# Refining a nanobody against a phage ABA sandwich domain

The starting design is a 125-residue nanobody that rests all three CDR loops against helices and the C-terminal tail of a phage ABA sandwich domain-containing protein from the Bacillus cereus group. All structures and binding effects described here are computed predictions, not measurements.

Target sequence: MNNNSINQLLAEKVMGWHLRKLEHVDAWIDEQGNWILKQMWKPTTNIQDAWLVLEKFDFANVERVTGYGDFYKVNLSVPELDGTYSEVEVKSTTAPMAICMAALKSIEEAI

Starting nanobody: QVQLVESGGGSVQAGGSLRLSCVASGDLELILSVGWFRQAPGKEREGVAALGLLSGTTYYADSVKGRFTVSLDNAKNTVYLQMNSLKPEDTALYYCAAKEPPRFGSPGREGDDYWGQGTQVTVSA

Numbering runs sequentially along each chain, without an antibody scheme. In CDR1, L30 lies against target Q8, L9 and E12, and L32 against target M1, I107 and E108. CDR2 gathers hydrogen bonds around target E108, while CDR3 holds target K13 through a salt bridge and backbone hydrogen bonds. The target's last residue, I111, nestles among binder S33, F37, A50 and K99.

## Round 1

Mutating L to I at position 30 in CDR1 sharply lowers predicted affinity relative to the starting design. Leucine covers target Q8, L9 and E12, whereas the variant cannot be placed reliably. The two side chains are isomers, so shape probably matters here.

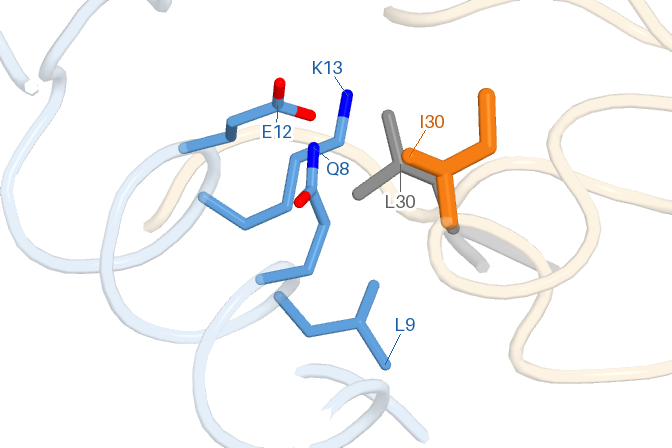
L to I at position 30, with the old side chain gray, the new one orange, and target Q8, L9, E12 and K13 blue. The close-ups each come from a single predicted structure, whose polar contacts are dashed; the discussion ignores those that don't recur across predictions.

## Round 2

For L to I at position 32 in CDR1, computed affinity declines. Leucine meets target M1, I107 and E108, but the variant's placement is uncertain. Branching closer to the backbone may fit this spot less well.

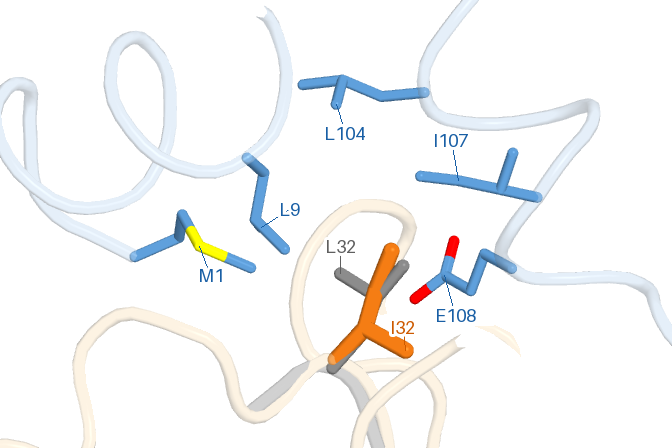
L to I at position 32, near target M1, I107 and E108.

## Round 3

With V to S at position 34, P to L at position 101 and R to S at position 103, the binder is expected to bind far less tightly. V34 in CDR1 only grazes target I111. In CDR3, P101 contacts target L9, I107 and K13, and R103 leans on that same lysine. No dependable complex emerges, and the blame cannot be divided.

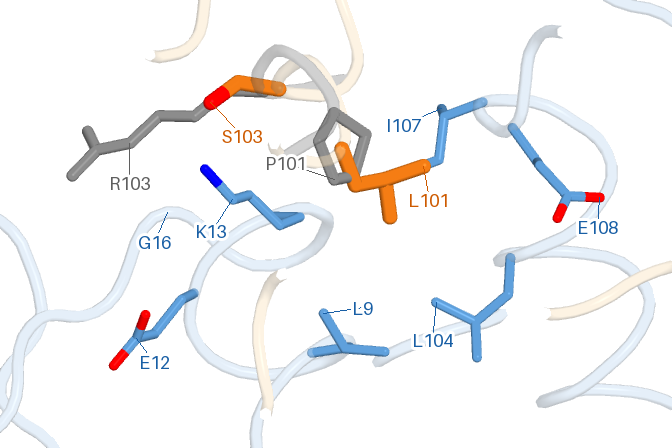
P to L at position 101 and R to S at position 103, near target L9, K13 and I107.

## Round 4

Modelled engagement of the target wanes steeply with Y in place of L at position 30. Leucine's contacts with target Q8, L9 and E12 give way to an unresolved arrangement, perhaps because a rigid ring sits badly on this helix.

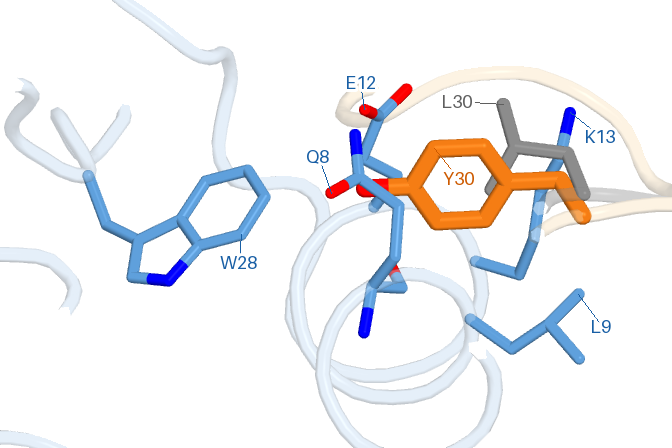
L to Y at position 30, beside target Q8, L9, E12 and K13.

## Round 5

The variant with G to P at position 108 in CDR3 is predicted to bind better, and it becomes the current lead. Glycine has no lasting target contact, and proline just brushes target A110. That contact explains little, though proline may stiffen the loop in a useful conformation.

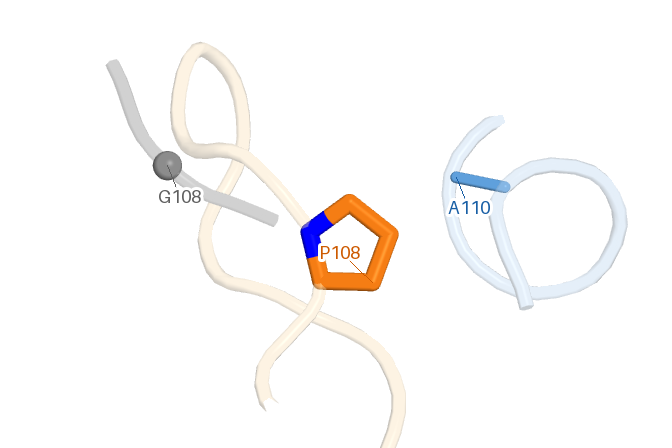
G to P at position 108, beside target A110.

## Round 6

Against the current lead, combining L to W at position 30, S to F at position 55 and P to A at position 102 greatly lowers predicted affinity. This removes the leucine on the target helix, a CDR2 hydroxyl bonded to target E108, and a CDR3 ring against target A110 and I111. Any of these could matter, and the variant offers no reliable structure to inspect.

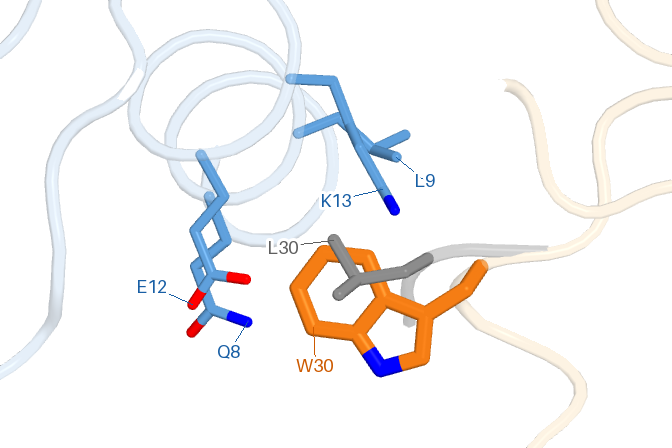
L to W at position 30, beside target Q8, L9, E12 and K13.

## Round 7

For P to W at position 101 alone, computed affinity falls a long way. Proline sits among target L9, K13, I107 and I111, its backbone bonded to the lysine. The variant finds no convincing placement, suggesting that the current lead does not readily accommodate an indole here.

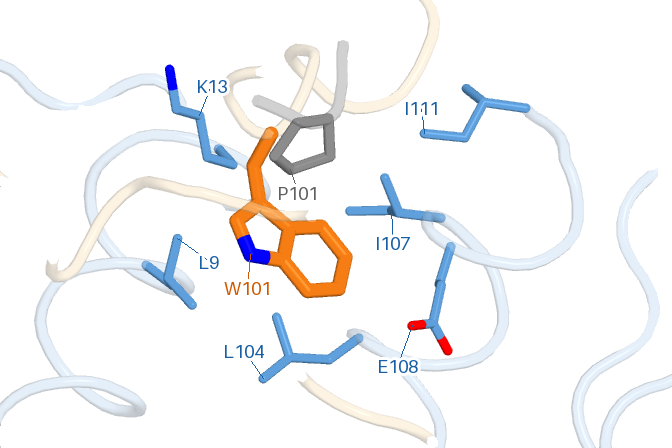
P to W at position 101, among target L9, K13, I107 and I111.

## Round 8

With L to Y at position 54 in CDR2, binding is expected to be much weaker. Leucine occupies a largely hydrophobic patch formed by target M1, M101, L104 and K105. Tyrosine may be too long or too polar for it, although the variant's contacts are unresolved.

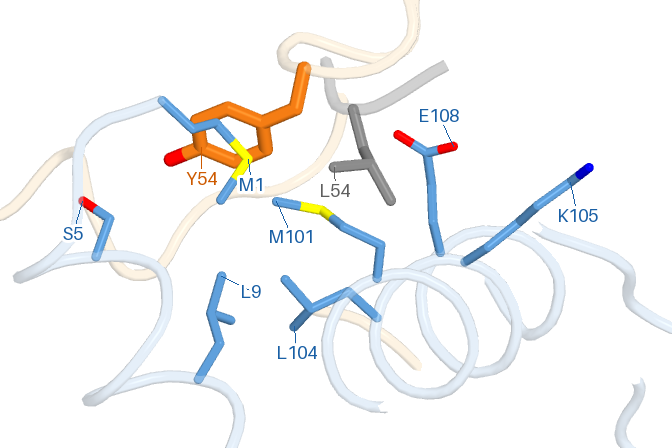
L to Y at position 54, among target M1, M101, L104 and K105.

## Round 9

Predicted engagement persists about unchanged after F to M at position 104 in CDR3, so the mutation is not kept. Both residues bond backbone to backbone with target K13 and touch target F57, while methionine trades target P79 for V14 and K56. Nearby, binder R103 gains target G16 and binder P102 loses target I111. A flexible hydrophobe apparently substitutes for the ring.

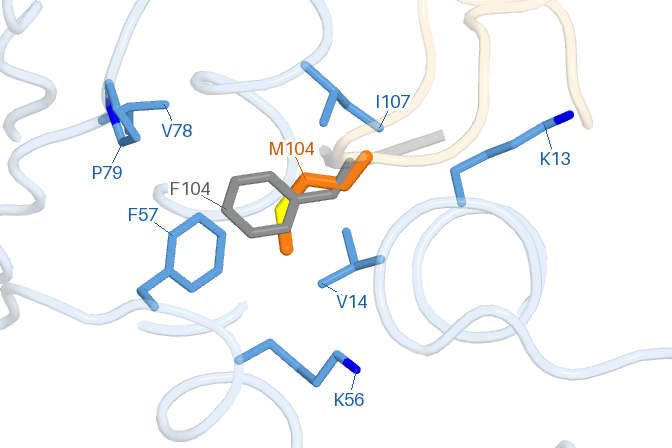
F to M at position 104, near target K13, V14, K56, F57 and P79.

## Round 10

The variant with L to I at position 30, S to G at position 55 and E to T at position 100 is predicted to bind far worse, with no trustworthy pose. It gives up the hydroxyl bonded to target E108 and the CDR3 carboxylate paired with target K13. Since the isoleucine was damaging alone, the cost of those polar losses is unknown.

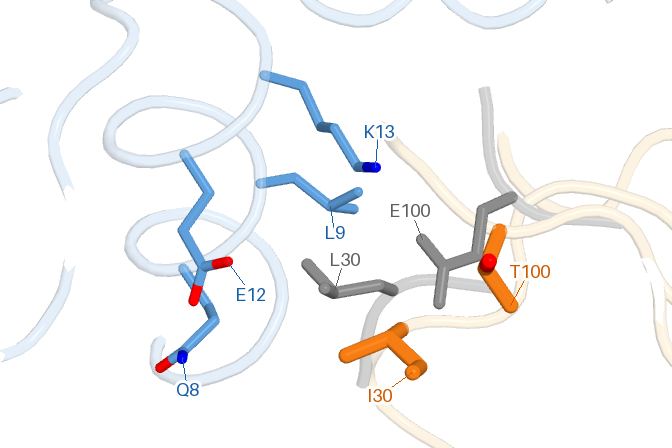
L to I at position 30 and E to T at position 100, near target Q8, L9, E12 and K13.

## Round 11

With the current lead as baseline, L to Y at position 30 again lowers predicted affinity severely. No clear arrangement replaces leucine's fit on target Q8, L9 and E12, so binder P108 does not rescue this mutation.

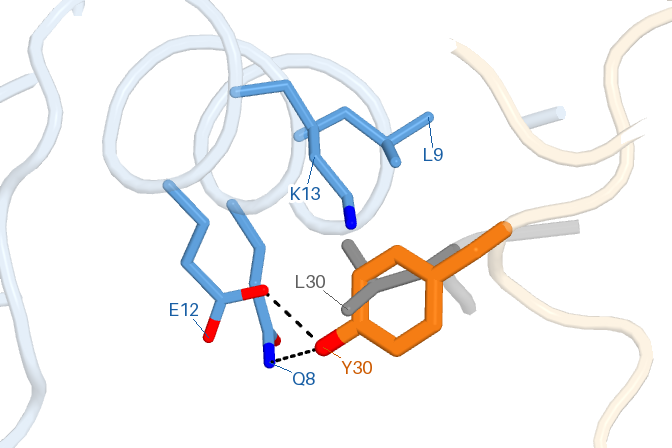
L to Y at position 30, alongside target Q8, L9, E12 and K13.

## Round 12

For G to K at position 52 in CDR2, computed affinity improves, and K52 joins P108 in the current lead. Glycine scarcely reaches target E108, whereas lysine lies against it. The positive charge plausibly suits the target's acidic E108 and E109, though no salt bridge appears.

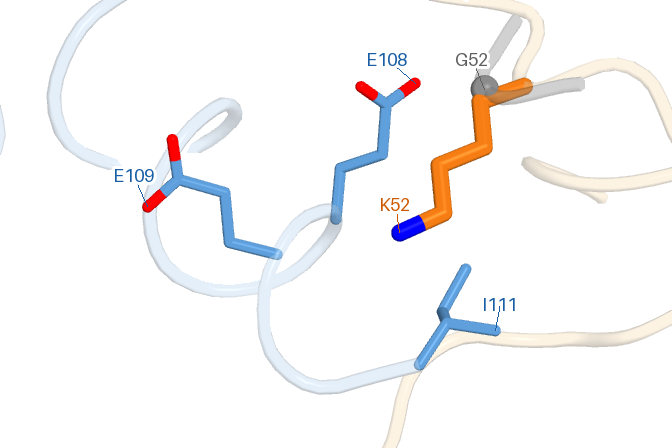
G to K at position 52, near target E108, E109 and I111.

## Round 13

With L to T at position 53 in CDR2, the binder is expected to bind less tightly, and the current lead stands. Both residues make the same backbone hydrogen bond to target E108, so the contacts do not explain the decline.

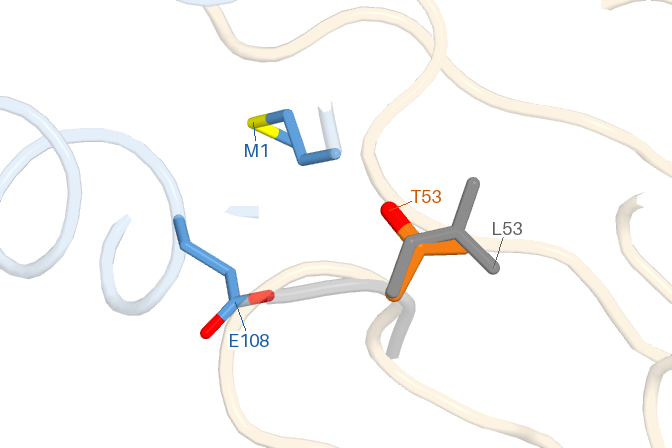
L to T at position 53, near target M1 and E108.

## Round 14

Modelled engagement drops heavily with L to E at position 32 and F to Y at position 104. Binder L32 touches target M1, L9, I107 and E108, and binder F104 rests on target K56 and F57. The variant's pose is uncertain. A carboxylate among hydrophobes and beside another acid looks unfavorable, but the added hydroxyl could also contribute.

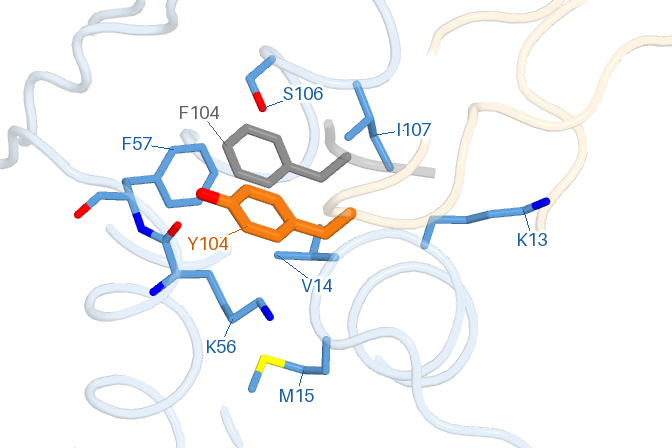
F to Y at position 104, near target K13, K56 and F57.

## Round 15

The variant with L to T at position 53, P to W at position 101 and D to Y at position 112 is predicted to bind better, and all three enter the current lead. W101 keeps proline's packing against target L9, K13 and I107 and adds L104 and E108, giving up target I111 and the backbone bond to K13. T53 loses its bond to target E108 and skims M1, while Y112 in CDR3 grazes target I111 where aspartate had no stable contact.

The surroundings shift too. Binder K52 gains target I111 and a hydrogen bond to the E109 backbone, binder L32 exchanges target L9 and I107 for E109, and binder E29 leaves target Q8. T53 and W101 each hurt when tried singly, so context seems decisive. K52, T53 or Y112 may help the indole fit, but no variant separates their roles.

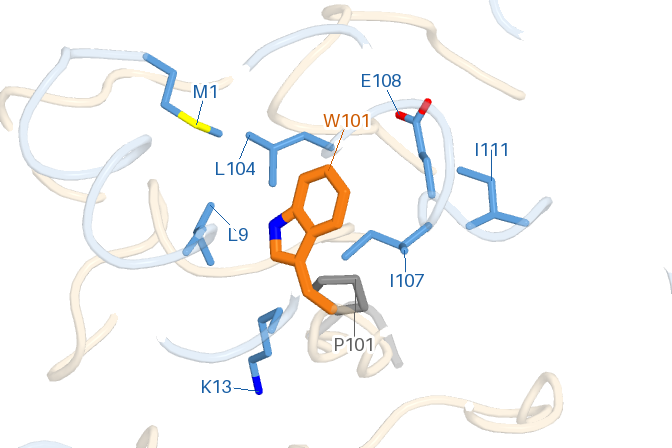
P to W at position 101, among target L9, K13, L104, I107 and E108.

## Round 16

Relative to the current lead, I to F at position 31 with F to L at position 104 raises predicted affinity, and both are carried forward. Position 31 in CDR1 makes no consistent target contact before or after. Binder L104 retains the backbone bond to target K13 and the contacts with V14, F57 and I107, dropping only K56. The contacts do not account for the gain, which could come from either mutation.

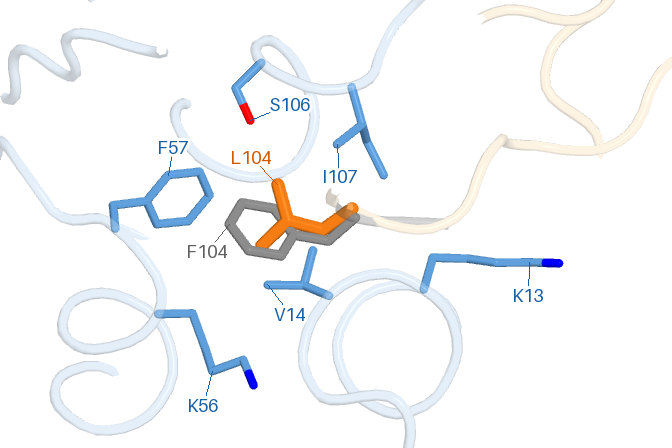
F to L at position 104, near target K13, V14, F57 and I107.

## Round 17

For R to T at position 103 in CDR3, computed affinity holds roughly steady, and arginine stays. Its hydrogen bond to the target E12 backbone gives way to threonine's glancing contact with target K13. Binder W101 also loses a backbone bond to K13 that is present in the current lead, so neither bond appears essential here.

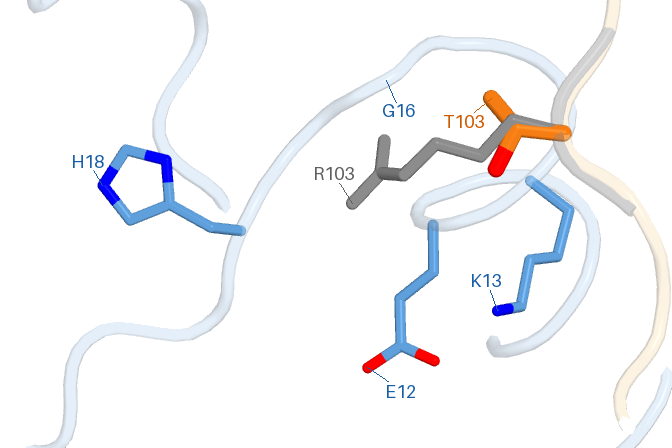
R to T at position 103, near target E12, K13 and G16.

## The final design and what the target wants

The best design is the one from round 16, predicted to bind far better than the start. It carries F31, K52, T53, W101, L104, P108 and Y112.

Final nanobody: QVQLVESGGGSVQAGGSLRLSCVASGDLELFLSVGWFRQAPGKEREGVAALKTLSGTTYYADSVKGRFTVSLDNAKNTVYLQMNSLKPEDTALYYCAAKEWPRLGSPPREGYDYWGQGTQVTVSA

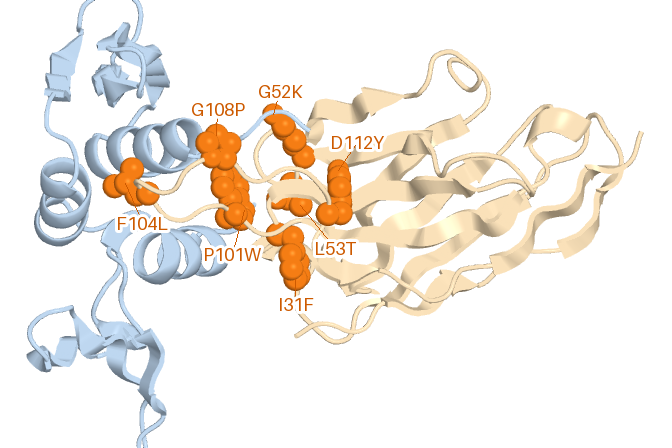
The whole final complex, with the target pale blue, the binder pale orange and side chains that differ from the start as orange spheres.

In this confidently modelled interface, hydrophobic side chains cover the target's helices. The predictions favor leucine at binder position 30, against target S5, Q8 and L9, and at position 54, against target M1, M101 and L104. They also favor keeping binder L32 beside target E108 and E109. Binder position 104 accepts phenylalanine, methionine or leucine, each preserving the backbone bond to target K13. Binder W101 spans target L9, L104 and I107, but is favored only alongside other mutations.

Polar contacts surround this core. Binder E29 hydrogen-bonds to target N2 and S5, binder E100 pairs with target K13, and binder K52 and K99 bring positive charge to the target's acidic tail. Lysine at 52 and proline at 108 are the two predicted gains traceable to single mutations.

The predictions argue against isoleucine or aromatic rings at binder position 30, isoleucine and possibly an acid at 32, and tyrosine at 54. They favor keeping those leucines, complementing the charges around them, and judging a bulky residue at 101 together with its surroundings.